Side-chain substitutions in a minibinder designed against phosphoribosylglycinamide formyltransferase

The target is phosphoribosylglycinamide formyltransferase from Dictyostelium discoideum.

Target sequence: MTFNICVLISGNGTNLQAIIDAIESKYLNVCIKVVISNKETAYGLERAKKASIETRVFSLQKYLKQDPINNTRSTYGLELAKIIREYSSIDLIVLAGWMIILPATFLKEFTDNKPTIDIINLHPALPGQYPGAHAIERAFNDFKENKIKHSGIMIHKVIEEVDAGEVILTKEIPILPTDTLESLEERFHQQEHKSLVESIKLLSTK

Starting binder sequence: LTPFKRQEKANLEELLRDDQEELAPKEKEFAAHKDGLSKAKQREVRNDIASVKALIAELQNQLAKFQ

Predicted structure:
Amino acid sequence: MTFNICVLISGNGTNLQAIIDAIESKYLNVCIKVVISNKETAYGLERAKKASIETRVFSLQKYLKQDPINNTRSTYGLELAKIIREYSSIDLIVLAGWMIILPATFLKEFTDNKPTIDIINLHPALPGQYPGAHAIERAFNDFKENKIKHSGIMIHKVIEEVDAGEVILTKEIPILPTDTLESLEERFHQQEHKSLVESIKLLSTK
Amino acid sequence: LTPFKRQEKANLEELLRDDQEELAPKEKEFAAHKDGLSKAKQREVRNDIASVKALIAELQNQLAKFQ
């Protein structure tokens, strides 16, 4: 009946909180079935618990230390996928501050086996621009050199190639002559929360 | 550094520490036990080690760009 999501986090969980707030305000008709963290200490786990959302912790580092030879990032990906498959009827996996590169074994579980499940991520650049790290700062420097007038955010499907999957939504973000890097970063972060919520709304109403 | 860049740097430093702490025992255990592993498992562990080394190098490169 409802659109069910799994949210992956590594840290503070401000994007997760934006999703929770949108659900509580009834802007999203979505159920968060589980929040999974790779870190026991992620504050986003407390946000989920306060909202009565089930949490799971699956620390990459603890897993690898248990058996340095037999446990690999590849086998971690298989086990993470199994954890998600414990929850029936997951329609979407949302990366919301997840900081671990997802192994091909994880990605293939949700593309190669039914039911297939899309995975989405946010990158703070428009499609085809500023792949990888420091995207906001690189755009800021290009603006100061008069190479661009604006940048933006994209929400995209995750595939093995970084930042290269199908684009779900873009949001153009202006850069102002009076901006500092800090003021531009703040503008990006405010729009990141909104854009992720809008992408979930878009996918949940198709 | 802006507050956002300070947090980004701290996150990258934590990732680097984690990956370095992963690598050392994996290399030690592999060197000690590799002759008892199948050839396929030896290849898998070597590939995993190489991937972690590449991640460490990329993190070090990204961190070098902060002041």

All structures and binding effects described here are computed predictions, not measurements.

The first variant changes phenylalanine 4 to tyrosine and glutamate 8 to threonine, early in the binder's first helix, and is a poorer predicted binder. Phe4 rests against target Glu185 and His189, whereas Tyr4, in a shifted pose, lies against target Ala133 and forms a main-chain hydrogen bond with His134. Thr8 loses a marginal contact, and binder Thr2 and Pro3 leave target Glu182. Displacement of the amino terminus may explain the loss, and the starting design remains the parent sequence.

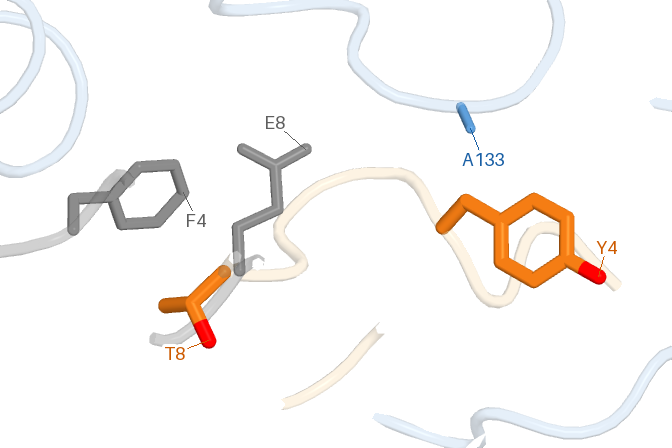
Phenylalanine 4 to tyrosine and glutamate 8 to threonine near target Ala133, with the old binder overlaid on the new pose, old side chains gray, new ones orange and target residues blue. Each close-up shows one of several predicted models, with close polar atoms joined by dashes; the text follows the consensus of the predictions, so the two can differ.

With glutamate 8 changed to asparagine, lysine 26 to tyrosine and lysine 41 to tyrosine, predicted binding is much weaker. Binder Glu8 and Lys41 only graze the target, but Lys26, in the first helix, donates hydrogen bonds to the backbone of target Pro68 and Asn71. Their loss is a plausible cause, although the variant cannot be placed reliably on the target.

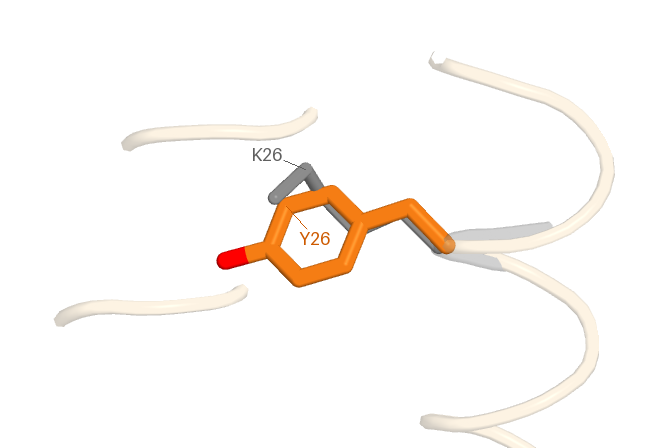
Lysine 26 to tyrosine, with the old binder overlaid on the new pose.

Changing threonine 2 to lysine and aspartate 48 to tryptophan leaves predicted binding about the same. Lys2 gives up the threonine's contacts with target Glu182 and Glu185, while position 48, in the second helix, trades target Thr72 for Arg73 and Ile101. The binder sits differently, and packing by the broad indole may offset the losses.

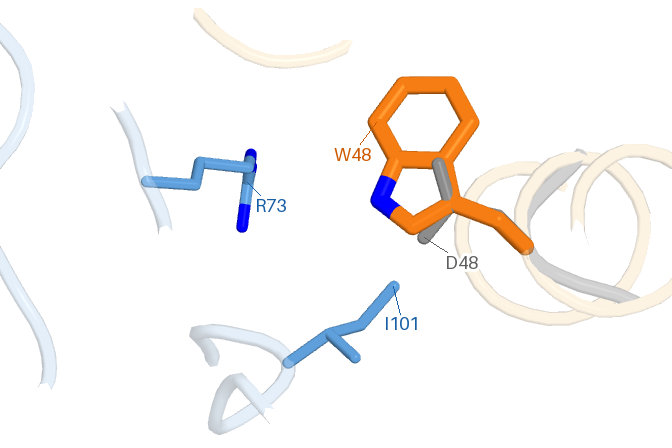
Aspartate 48 to tryptophan near target Arg73 and Ile101, with the old binder overlaid on the new pose.

A variant combining phenylalanine 4 to serine with lysine 5 to arginine comes out behind in the prediction. Arg5 reproduces the lysine's contacts, including its salt bridge to target Glu137, but the small Ser4 scarcely reaches target Glu185 and His189. Lost aromatic packing seems the likelier cause, though the pairing leaves this unproven.

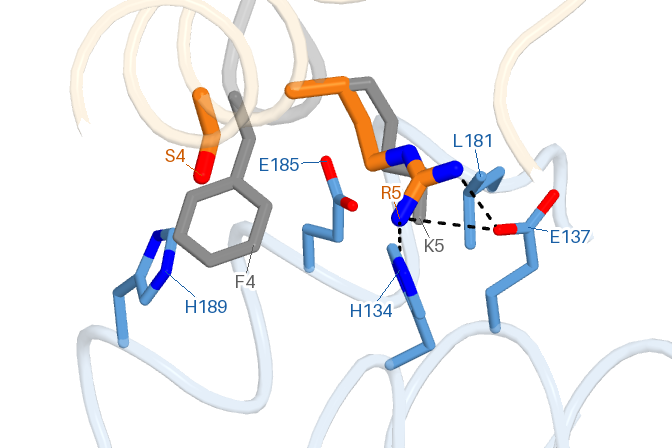
Phenylalanine 4 to serine and lysine 5 to arginine, with target His134, Glu137, Leu181, Glu185 and His189.

Together, aspartate 18 to asparagine, lysine 41 to leucine and glutamine 62 to histidine are expected to reduce affinity greatly. Asn18 stays against target Gln61. In the second helix, Leu41 settles onto target Ile69, and His62 keeps the contact with target Ala133 while adding a backbone hydrogen bond with His134. These contacts do not account for the decline.

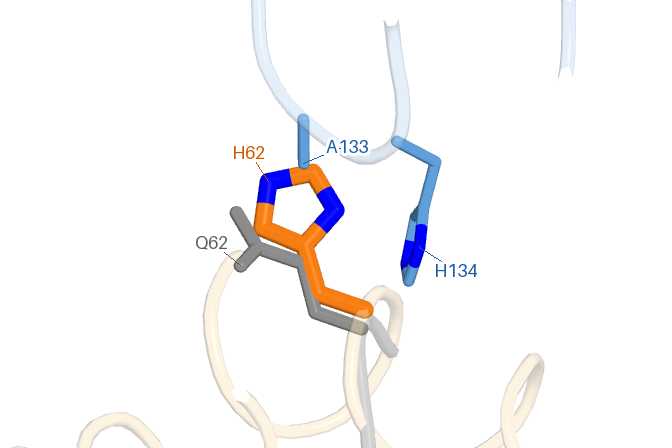
Glutamine 62 to histidine beside target Ala133 and His134.

Changing leucine 15 to tyrosine and glutamine 62 to leucine makes the design far less likely to bind, by the model. In the parent sequence, Leu15 makes a hydrophobic contact with target Met99 and Gln62 lies against target Ala133. The variant has no dependable pose, so crowding by the tyrosine or lost polarity at position 62 remains conjecture.

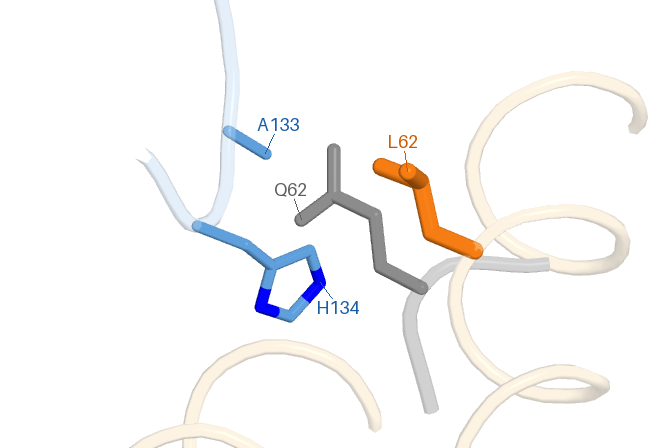
Glutamine 62 to leucine beside target Ala133 and His134.

The combination of glutamate 22 to threonine, phenylalanine 30 to tyrosine and lysine 65 to glycine gives a much better predicted binder. Glu22, in the first helix, touches target Leu64 and pairs with Arg73. Thr22 gives up the salt bridge and nestles among target Gln61, Leu64 and Lys65. Binder positions 30 and 65 remain peripheral, which suggests that a compact residue fitting this target helix matters, although no variant isolates it. All three substitutions enter the parent sequence.

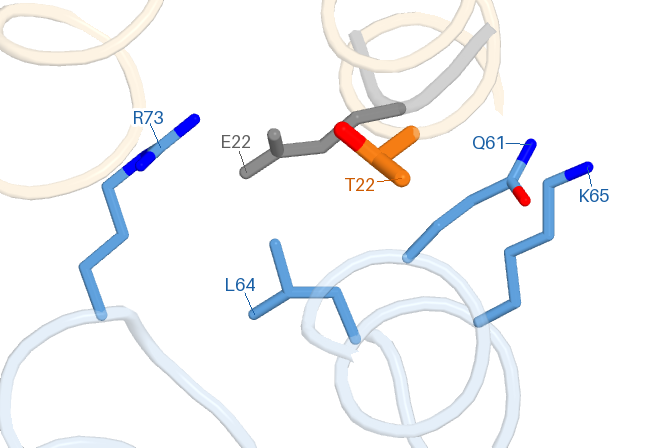
Glutamate 22 to threonine, with target Gln61, Leu64, Lys65 and Arg73.

Predicted binding is much weaker when proline 25 alone is changed to phenylalanine. The proline, in the first helix, only brushes target Pro68, while the phenyl ring leans on target Lys65. New hydrogen bonds form to target Gln61, but binder Asp19 loses its salt bridge to target Arg73 and binder Asn11 leaves target Met99. The bulky ring probably disturbs the seating of the helix.

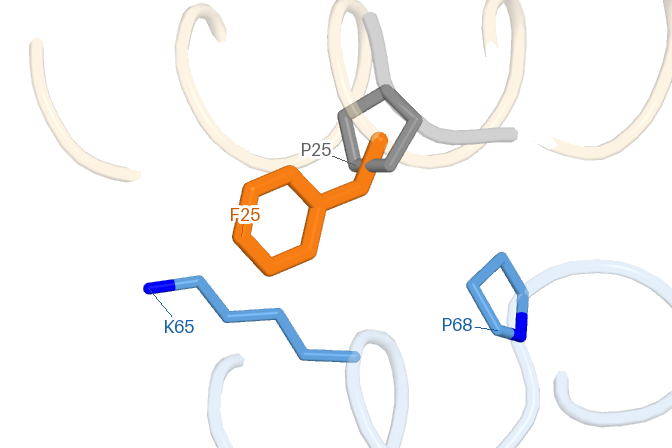
Proline 25 to phenylalanine near target Lys65 and Pro68.

A variant with glutamate 8 changed to serine, aspartate 19 to glutamate and phenylalanine 66 to threonine comes out far behind in the prediction. Ser8 has no lasting contact, Glu19 still pairs with target Arg73, and Thr66 still meets target His134. However, the pose shifts and binder Thr2 leaves target Leu181, Glu182 and Glu185, which again may implicate a displaced amino terminus.

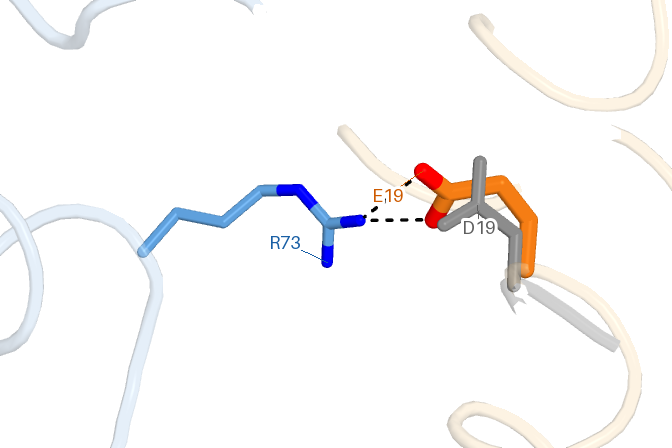
Aspartate 19 to glutamate beside target Arg73.

Changing lysine 5 to glutamine and histidine 33 to glutamine is expected to enhance affinity slightly. Lys5 contacts target His134 and Glu185 and forms a salt bridge with Glu137, whereas Gln5 simply hydrogen-bonds to that Glu137. At the other end of the first helix, Gln33 just reaches target Ile69. A neutral amide may suffice at position 5 because it is cheaper to desolvate than a charge. Both substitutions are carried forward.

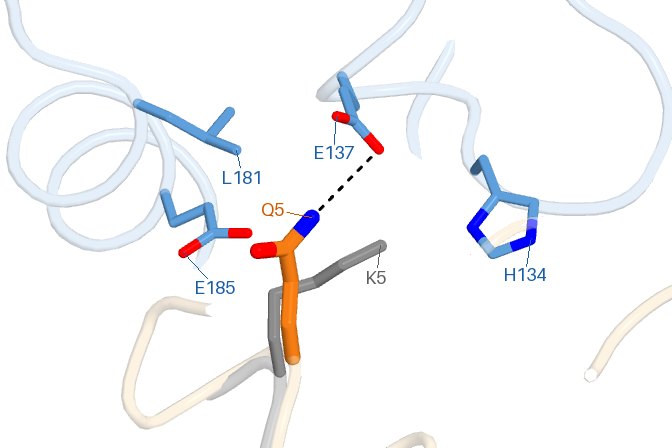
Lysine 5 to glutamine, with target His134, Glu137, Leu181 and Glu185.

Phenylalanine 4 to leucine, glutamate 14 to aspartate and leucine 55 to glutamine together yield a poorer predicted binder. Leu4 retains target His189 but loses Glu185 and Glu186, and the shorter Asp14 no longer forms a salt bridge with target Lys39. In the second helix, Gln55 replaces packing against target Arg73 with hydrogen bonds to it and to the backbone of target Ile101. These gains apparently fail to repay the losses.

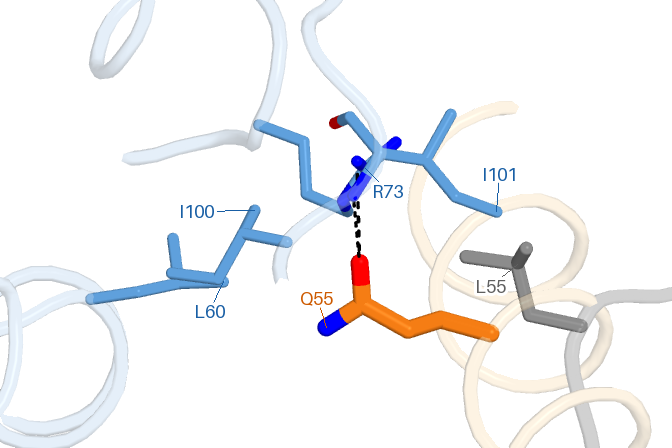
Leucine 55 to glutamine, with target Leu60, Arg73, Ile100 and Ile101.

The prediction is essentially unchanged by threonine 2 to serine, proline 3 to alanine and aspartate 19 to leucine. Ser2 preserves the hydrogen bond to target Glu185, Ala3 draws back from target Glu182, and Leu19 forfeits the salt bridge to target Arg73. Binder Ser51 and Val52 now engage that arginine, perhaps in compensation. The parent sequence is retained.

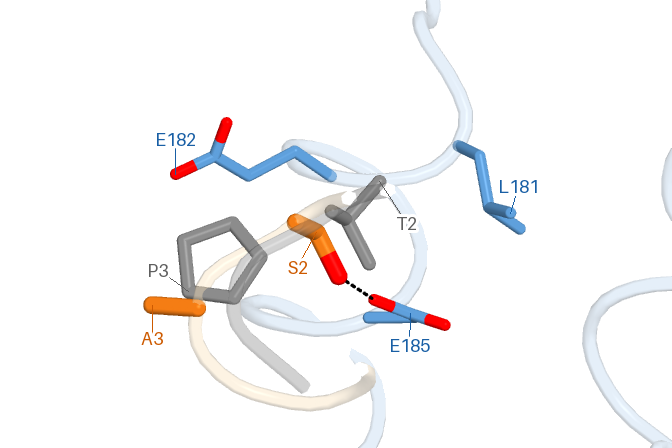
Threonine 2 to serine and proline 3 to alanine near target Leu181, Glu182 and Glu185.

With aspartate 18 changed to leucine, glutamate 29 to leucine and valine 45 to phenylalanine, the design is far less likely to bind, by the model. Leu18 cannot keep the aspartate's hydrogen bond to target Gln61, while Leu29 and Phe45 stay on the target loop around Ile69. Binder Glu21 loses its salt bridge to target Lys65, and binder Thr22 leaves target Gln61 and Leu64. The added hydrophobic bulk seems to loosen the fit along this target helix.

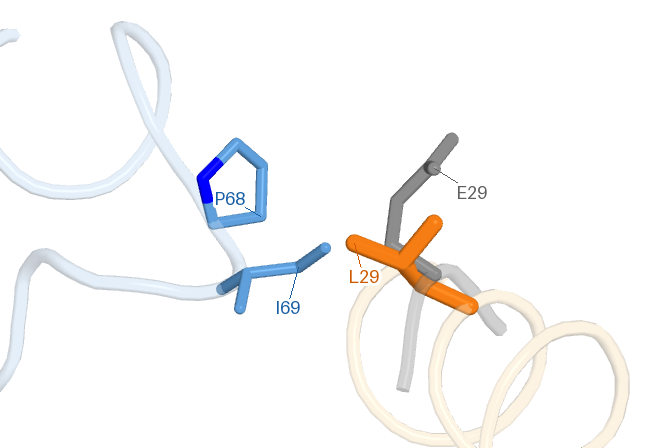
Glutamate 29 to leucine beside target Pro68 and Ile69.

The single substitution of proline 25 to aspartate makes predicted binding stronger. Asp25 sits more closely against target Pro68 and forms a salt bridge with target Lys65, though some contacts elsewhere lapse. A small polar residue appears to suit this site, and removing proline may also relax the helix, so the charge need not be the cause. This variant becomes the parent sequence.

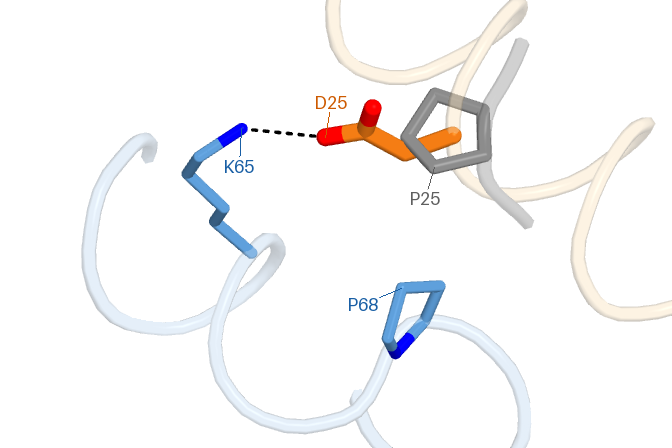
Proline 25 to aspartate near target Lys65 and Pro68.

Changing aspartate 25 to tryptophan and leucine 55 to aspartate is expected to reduce affinity. Trp25 lies against target Lys65 without the salt bridge or the Pro68 contact, while Asp55 gains a salt bridge to target Arg73. The result fits an intolerance of large rings at position 25, although losing the leucine may contribute.

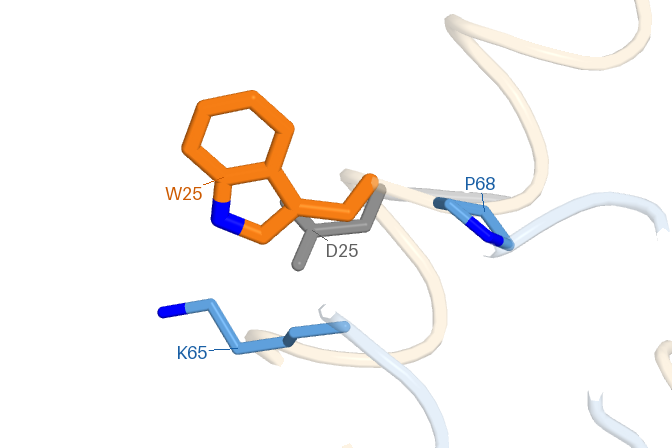
Aspartate 25 to tryptophan near target Lys65 and Pro68.

Aspartate 25 to threonine comes out level in the prediction. Thr25 keeps the contact with target Pro68 but has no salt bridge, and binder Gln33 and Leu37 close onto target Ile69. The charge at position 25 therefore seems dispensable, though Asp25 stays in the parent sequence.

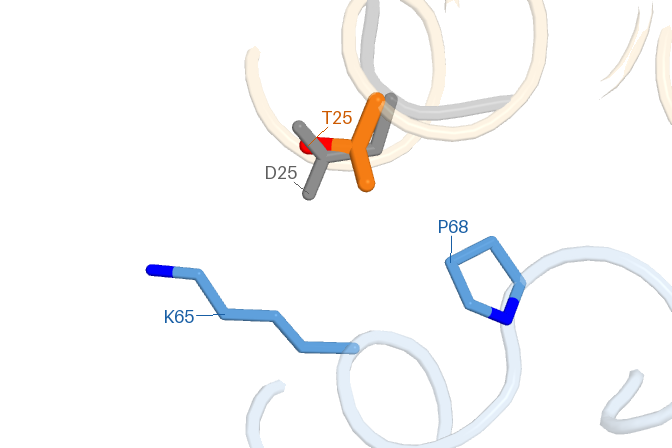
Aspartate 25 to threonine near target Lys65 and Pro68.

On its own, lysine 26 to isoleucine gives a poorer predicted binder. Ile26 still touches target Pro68 but has no amino group to donate hydrogen bonds to the backbone of target Pro68 and Asn71. New contacts from other binder residues to target Ile69 apparently cannot replace this polar hold on the loop.

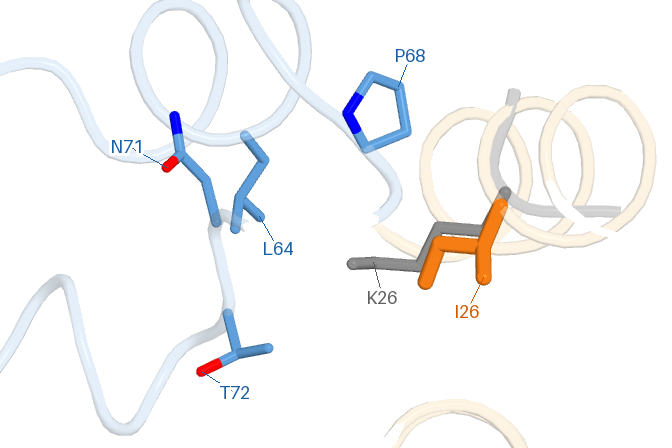
Lysine 26 to isoleucine, with target Leu64, Pro68, Asn71 and Thr72.

Predicted binding hardly moves when glutamate 29 is changed to alanine and leucine 37 to phenylalanine. Ala29 keeps target Ile69 but loses Pro68, while Phe37, in the loop between the binder's helices, turns a glancing contact with target Ile69 into a firm one. Both effects may be small, and neither substitution is kept.

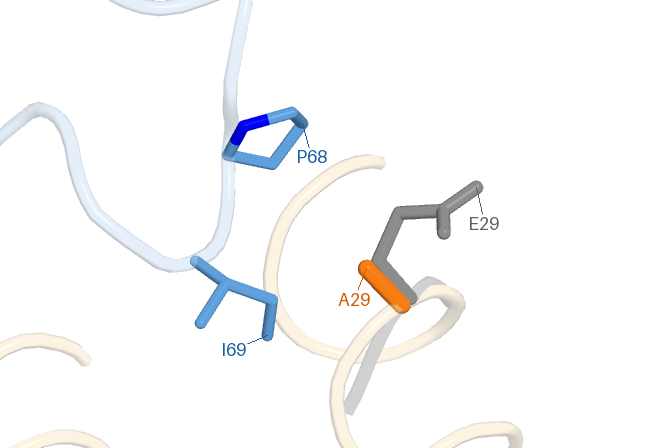
Glutamate 29 to alanine beside target Pro68 and Ile69.

Pairing leucine 37 to phenylalanine with alanine 40 to glutamate also leaves expected affinity about the same. Phe37 again rests on target Ile69, position 40 stays clear of the target, and binder Asp25 loses its salt bridge to target Lys65. Extra packing on the isoleucine seems to add little, and the parent sequence stands.

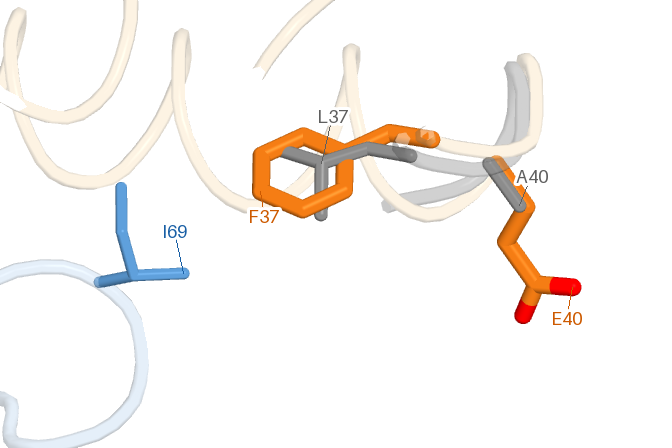
Leucine 37 to phenylalanine and alanine 40 to glutamate, with target Ile69.

The best design of the series carries Gln5, Thr22, Asp25, Tyr30, Gln33 and Gly65. It is a much better predicted binder than the starting design, and its interface is modelled with confidence.

Final binder sequence: LTPFQRQEKANLEELLRDDQETLADKEKEYAAQKDGLSKAKQREVRNDIASVKALIAELQNQLAGFQ

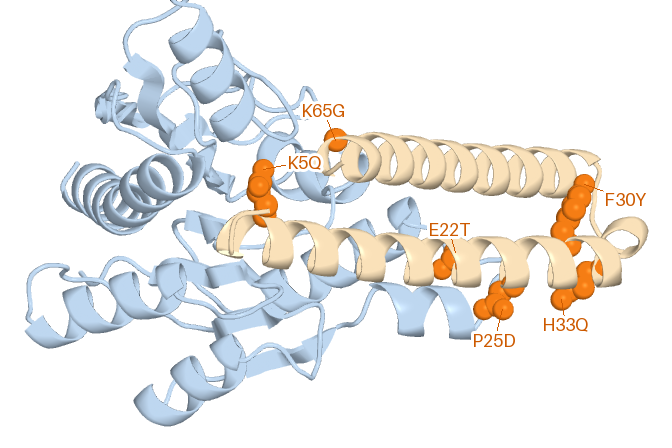
The final complex, with the target pale blue, the binder pale orange and the side chains that differ from the start as orange spheres.

The predictions favor a binder whose first helix fits closely along the target from Gln61 to Asn71. The clearest preferences, from single substitutions, are for a small polar residue, aspartate or threonine, at binder position 25 and for lysine at position 26 to bond with the target loop's backbone. Combined substitutions more tentatively support threonine at binder position 22, phenylalanine at 4 against target Glu185 and His189, and glutamine at 5 facing target Glu137. They also argue for retaining binder Glu14, Leu15, Asp18, Leu55 and Gln62, opposite target Lys39, Met99, Gln61, Arg73 and Ala133, respectively.

The predictions disfavor large aromatic residues at binder position 25, loss of the amino group at 26, and changes that pull the amino terminus away from target Glu182 and Glu185. Neither more hydrophobic bulk around target Ile69 nor an additional salt bridge reliably strengthens predicted binding.